Interviewer: How does a nanobody grip a mostly helical surface where charged and polar side chains sit among leucines? That is the problem posed by this site on the Lreu_0056 family protein from Limosilactobacillus.

The target sequence is: MQETSQKSRLRLTDQQLSILVGLAMDPKWLTEQLNSNQLVYGVIKPSDTVPKGIGENESFLIAAGERQRIIYFSVNEDQTVEIKDSQNNQIRRKKEVTVKQLVRRFYQTSKQQQQVNELVSELRTE

The starting nanobody is: QVQLQESGGGLVQAGGSLRLSCAASGNLSRIISMGWYRQAPGKEREFVASISLNGRTKYADSVKGRFTISRDNAKNTVYLQMNSLKPEDTAVYYCAVLKVSGDDSGELYRYWGQGTQVTVSS

Here is the predicted structure of the unmutated complex.
């Protein structure tokens, strides 16, 4: 497994990237929501109500049940990932990482990829 | 830090049944799934079946309809009911647990049992 720091085209699905974001931001929360079948991936639409600072076409992870927590993220052309962790409709924490950093940390080896894809299979969409 | 104890393997004639059990102990926080893999002599370990903590099951195509995975939530035990066994099912069967590390690193680990031999004679 070679990492994607050069012109390599390791293509992550949106769902794969969302799991990597979740692992980076709050792995305990991620696990809890996956195990309760509450974790949902989606993309913000123009008709959605969002906290100040969240725009259209940002991706999100949300706990569908008793959730007051949403992790929003977007990928820029330079492969930076802007992450905005919201609770009670307010952004509480922001973080910027790169896709390369997420891949190196969580998605570098075949074993890591297989394990992350198991988590992806538990993710709900919409 | 997760210990897995398999039981229930043995010798059985083709067409017969066996039930494997795997009891998990140790640090059981943040488990995503429990399951079974198998390895025949000279072959790589292959996936057989898994059950997530939310109850979703998955099976390898070669065992669908013949094997059933289940879990006893109270006992942290996963079972593999194997029916209509074939000589091709002969292998060492390993229990496995996938979990997220408890130290907030977000690392994923798969833990393995020692394996139990299943031999299906024709």
């Amino acid at each position: 497994m070679q990492e994607t720091s050069q012109k390599s085209r390791l293509r992550l699905t949106d769902q794969q990237l969302s799991i990597l974001v979740g692992l980076a931001m709050d792995p305990k929360w991620l696990t809890e929501q996956l195990n309760s079948n509450q974790l949902v991936y989606g993309v913000i639409k123009p008709s959605d109500t969002v906290p100040k600072g969240i725009g259209e076409n940002e991706s999100f992870l949300i706990a569908a049940g008793e959730r007051q927590r949403i992790i929003y993220f977007s990928v820029n052309e330079d492969q930076t990932v802007e992450i905005k962790d919201s609770q009670n409709n307010q952004i509480r924490r922001k973080k910027e990482v790169t896709v390369k950093q997420l891949v190196r940390r969580f998605y570098q080896t075949s074993k890591q990829q297989q394990q992350v894809n198991e988590l992806v299979s538990e993710l709900r969409t919409e | 830090q997760v210990q897995l104890q398999e039981s229930g393997g043995g010798l059985v004639q083709a067409g017969g049944s066996l039930r494997l059990s795997c009891a998990a102990s140790g640090n059981l926080s943040r488990i995503i799934s429990m399951g079974w893999y198998r390895q025949a002599p000279g072959k790589e370990r292959e996936f057989v079946a898994s059950i997530s903590l939310n109850g979703r099951t998955k099976y390898a195509d070669s065992v669908k309809g013949r094997f059933t995975i289940s879990r006893d939530n109270a006992k942290n035990t996963v079972y593999l009911q194997m029916n209509s066994l074939k000589p091709e099912d002969t292998a060492v069967y390993y229990c496995a647990v996938l979990k997220v590390s408890g130290d907030d690193s977000g690392e994923l680990y798969r833990y393995w049992g020692q394996g139990t031999q299943v031999t299906v004679s024709s």

Designer: It has to cover nonpolar surface while giving partners to the polar groups it takes from water. All structures and binding outcomes here are computed, not measured. Numbering is sequential along each chain rather than by an antibody scheme, and each variant is compared with the best design so far, the reference.

Interviewer: Does R56S, in CDR2, retain, exceed or fall short of the starting design's binding?

Designer: It is predicted to fall far short. Binder R56 lies against target E122 and forms a salt bridge with it, while the variant has no reliable pose. This design may depend on that charge pairing.

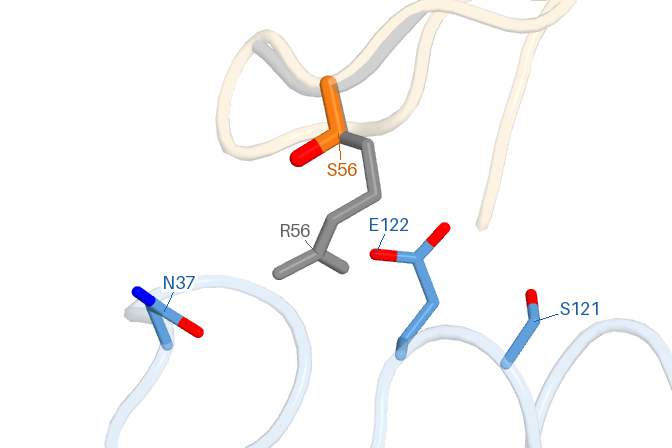
R56S laid onto the reference pose, with the old side chain gray, the new one orange, and target N37, S121 and E122 blue. Only one of the repeated predictions is pictured each time, with dashes for its possible hydrogen bonds; some don't hold up in repeat predictions, and the text doesn't count them.

Interviewer: Is G106T, in CDR3, expected to enhance or reduce affinity?

Designer: It is expected to reduce it greatly. Binder G106 just grazes target L23, P27 and F106, and threonine leaves the binding geometry uncertain. The loop may need glycine's small size or backbone freedom.

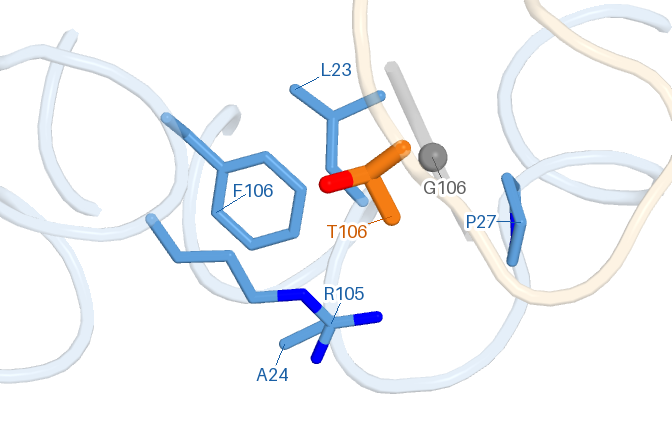
G106T laid onto the reference pose, near target L23, P27 and F106.

Interviewer: Say we introduce R30V+L98Y+R110F. Gain, loss or no real change?

Designer: A large predicted loss. In the reference, R30 in CDR1 rests on target K28 and T31. In CDR3, L98 meets target Q115 and E118, and R110 pairs with E118's charge. The variant cannot be placed reliably, and no single mutation can be blamed.

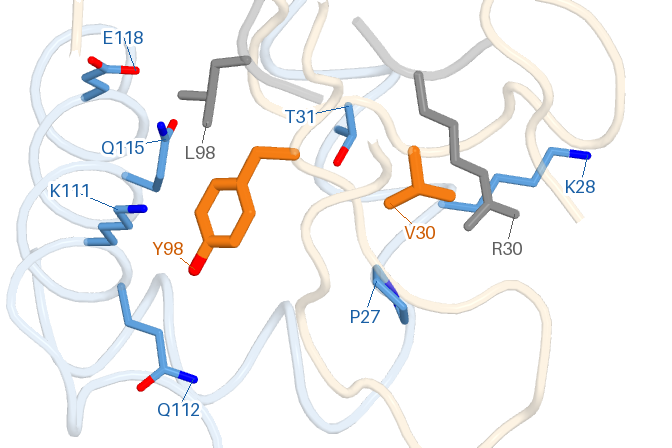
R30V and L98Y, with target K28, T31, Q115 and E118.

Interviewer: Does K58R, in CDR2, match, beat or trail the reference?

Designer: It trails far behind in predicted binding. Binder K58 hydrogen-bonds to target S121. Arginine keeps the charge, yet no convincing complex emerges, so the contacts leave this unexplained.

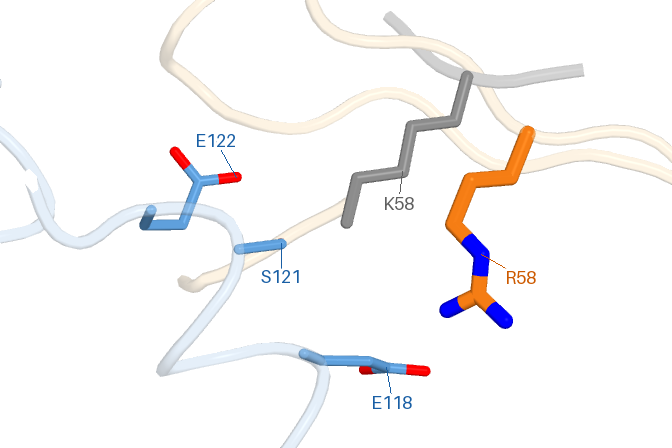
K58R, with target E118, S121 and E122.

Interviewer: Should S33R, in CDR1, raise or lower affinity?

Designer: It is expected to raise it. Binder S33 scarcely reaches target E118, whereas arginine forms a salt bridge with target E122. A long, positive side chain plausibly suits this acidic patch. S33R joins the reference.

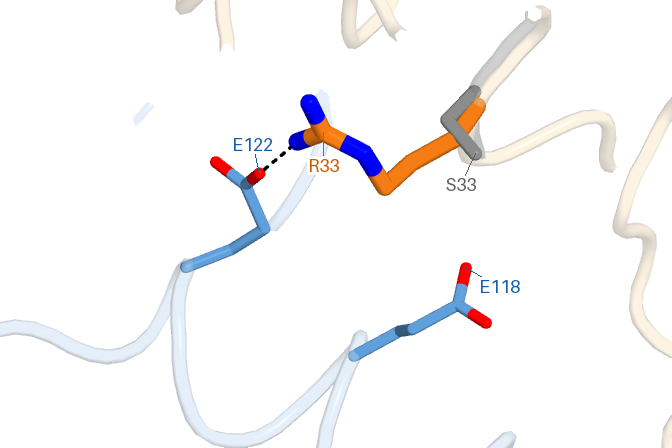
S33R, with target E118 and E122.

Interviewer: Suppose we add R30N. Gain, loss or neither?

Designer: A predicted loss. Binder R30 lies against target K28 and T31, which asparagine only brushes. Arginine's long chain probably supplies useful packing, even beside a positive lysine.

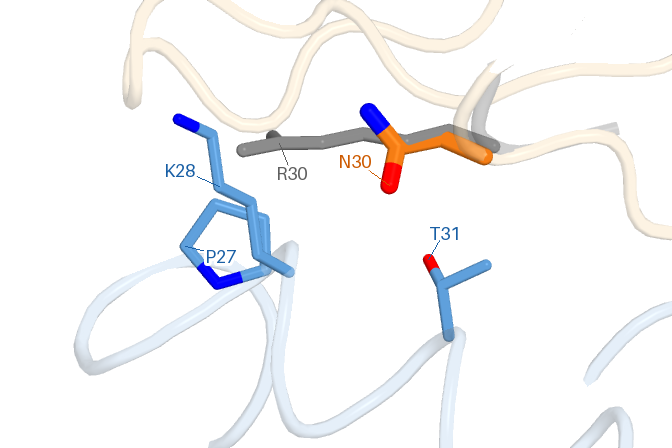
R30N, with target P27, K28 and T31.

Interviewer: Does S52F+K58R+G102D retain, exceed or fall short of the reference's binding?

Designer: It is predicted to fall short. In CDR2, F52 packs against target E122, which serine hardly touches, and R58 bonds to the target's S121 backbone and forms a salt bridge with E122. CDR3 position 102 makes no steady contact either way. However, binder R30 and I32 lose their packing on target T31, which may outweigh the additions.

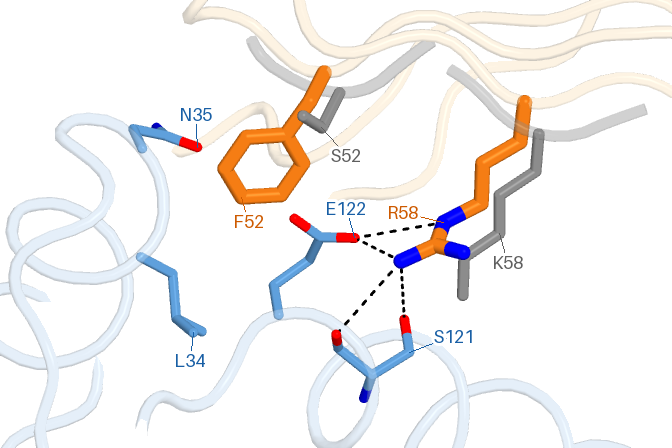
S52F and K58R, with target S121 and E122.

Interviewer: Is G106Y likely to enhance or reduce affinity?

Designer: A sharp reduction is expected. Glycine's light contact with target L23, P27 and F106 gives way to an uncertain pose. As with threonine, I infer a limit on space or loop shape.

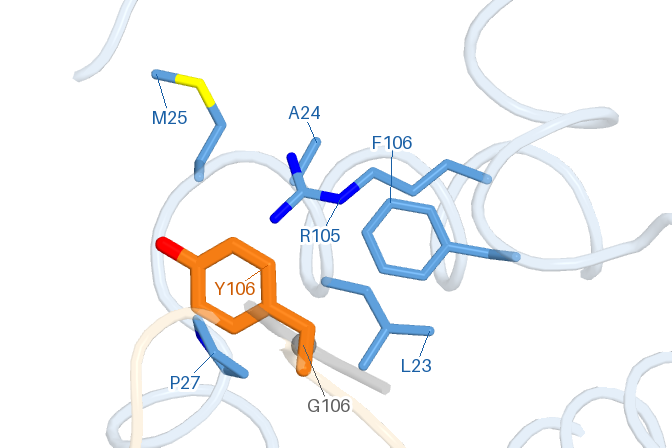
G106Y, with target L23, P27 and F106.

Interviewer: Say we build in S52F+E107K+R110D. Gain, loss or no real change?

Designer: A predicted gain, and this becomes the reference. Binder F52 again settles against target E122. In CDR3, K107 skims target R105 and F106, where glutamate skims only F106. Binder D110 hydrogen-bonds to target Q115, giving up arginine's salt bridge with E118.

Binder R33 switches from target E122 to E118, and binder K58 pairs with E122, though binder N54 loses its packing on target N37. The rearranged charges may fit better, but no mutation is isolated.

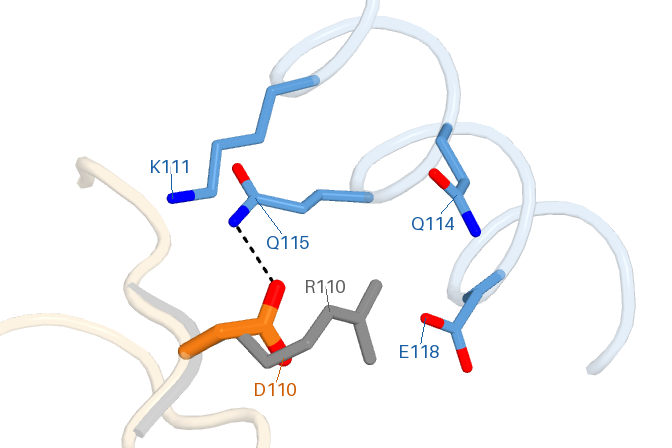
R110D, with target Q115 and E118.

Interviewer: Does F52S+D110R match, beat or trail that reference?

Designer: Its predicted binding trails. Binder S52 hardly reaches target E122, and binder R110 reclaims target E118. The binder's R33 returns to E122 and its K58 loses that salt bridge. Binder R56 gains a hydrogen bond to target N37, while binder N54 loses packing on target N35. Since E107K remains, the reference's advantage appears to need F52, D110 or both.

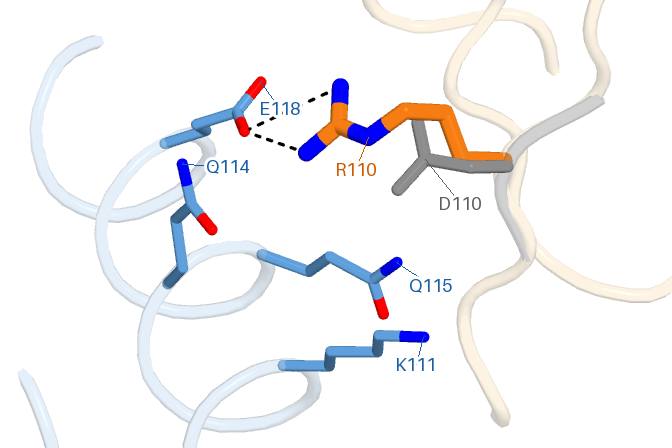
D110R, with target Q115 and E118.

Interviewer: Would R56K+L98F+D103G strengthen or weaken binding?

Designer: It is expected to weaken it greatly. In the reference, binder R56 engages target E122, binder L98 rests on target Q115 and E118, and D103 in CDR3 grazes target P27. Without a dependable pose for the variant, the cause stays open.

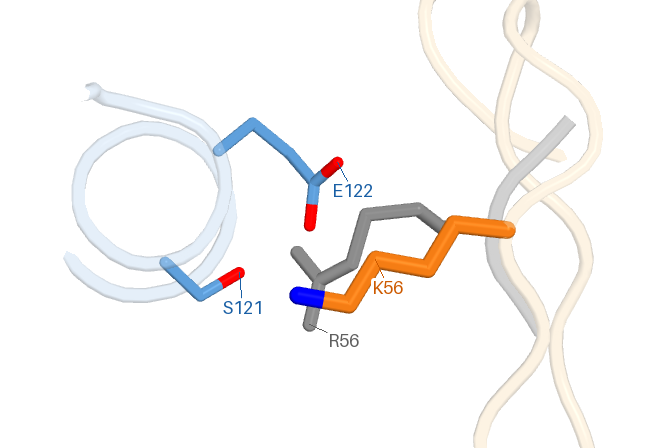
R56K laid onto the reference pose, near target S121 and E122.

Interviewer: Suppose we make I31D+N54R+R56Y. Gain, loss or neither?

Designer: A large predicted loss. The backbone hydrogen bond between binder I31 and target N35 is at stake, as are binder N54's packing on N35 and the polar bonds from binder N54 and R56 to target E122. The variant has no trustworthy pose, perhaps because the new charges and bulk disrupt this network.

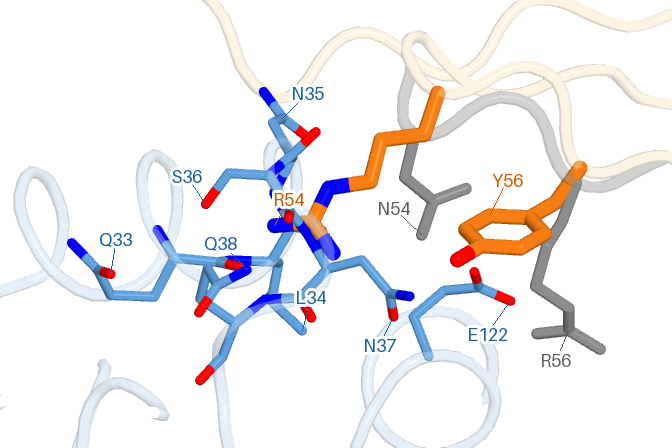
N54R and R56Y laid onto the reference pose, near target N35, N37 and E122.

Interviewer: Does L53Y+R56S retain, exceed or fall short of the reference's binding?

Designer: It is predicted to exceed it, and both mutations carry forward. In CDR2, Y53 lies against target N35 as leucine does, S56 hydrogen-bonds to target E122 in place of arginine's packing and salt bridge, and N54 regains target N37.

R56S alone fares very badly in the starting design. Here binder R33 and K58 pair with the target's glutamates, which may make R56 dispensable, although Y53 could also be compensating.

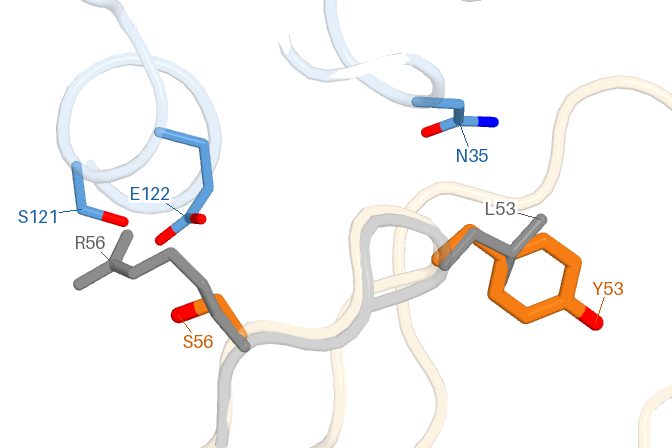
L53Y and R56S, with target N35, S121 and E122.

Interviewer: Is L108S, in CDR3, expected to enhance or reduce affinity?

Designer: It is expected to reduce it greatly. Binder L108 nestles against target Q115, V116 and L119, while serine keeps only Q115. Binder I32 gains contact with target L34, but that apparently cannot replace the lost hydrophobic packing.

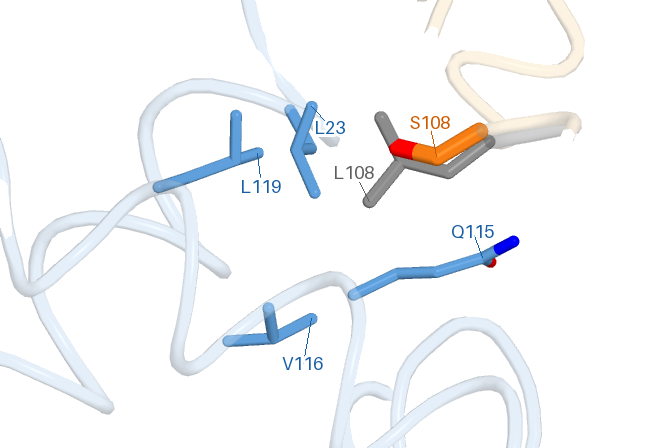
L108S, with target Q115, V116 and L119.

Interviewer: Say we introduce I32V+K58Y+L98F. Gain, loss or no real change?

Designer: A large predicted loss, with no reliable pose. The mutations shorten binder I32, which sits on target T31 and L119, remove the lysine that bonds to target S121 and E122, and add bulk beside target Q115 and E118. Any of these could contribute.

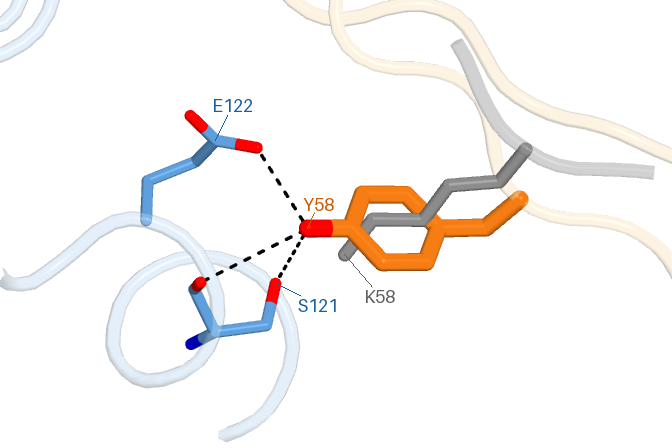
K58Y, with target S121 and E122.

Interviewer: Which design comes out best overall?

Designer: The one carrying S33R+S52F+L53Y+R56S+E107K+R110D. Its predicted binding is far better than the starting design's, and its interface is modelled with confidence.

Its sequence is: QVQLQESGGGLVQAGGSLRLSCAASGNLSRIIRMGWYRQAPGKEREFVASIFYNGSTKYADSVKGRFTISRDNAKNTVYLQMNSLKPEDTAVYYCAVLKVSGDDSGKLYDYWGQGTQVTVSS

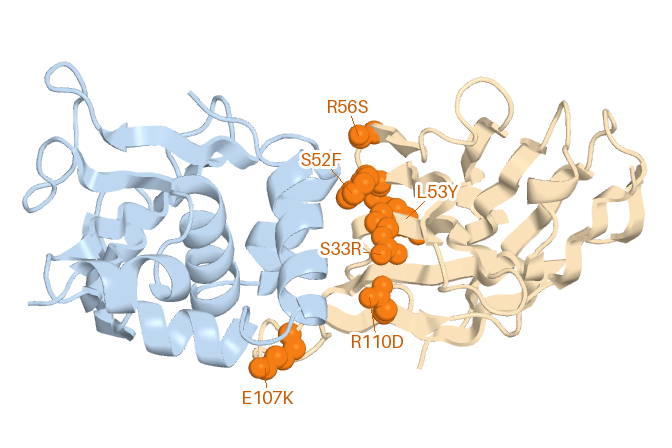
The whole final complex, with the target pale blue, the binder pale orange, and side chains that differ from the start as orange spheres.

Interviewer: What does this target want from a binder?

Designer: The predictions favor a hydrophobic side chain at binder position 108 against target V116 and L119, a long one at binder position 30 against target K28 and T31, and positive charges at binder positions 33 and 58 facing target E118 and E122.

Around these, the favored binder packs with I32, F52, Y53 and L98. Its polar N54 and S56 hydrogen-bond to target E122, and its D110 to target Q115. Hydrogen bonds involving backbone link binder I31 to target N35, and binder S105 and K107 to target R105. The individual worth of these contacts is less certain.

The predictions argue against a small polar residue at binder position 108, shortening R30, or enlarging G106. Every variant replacing binder K58 or putting an aromatic at L98 also fares worse, though mostly alongside other mutations. An extra salt bridge is not automatically favored, so judge each charge together with its neighbors.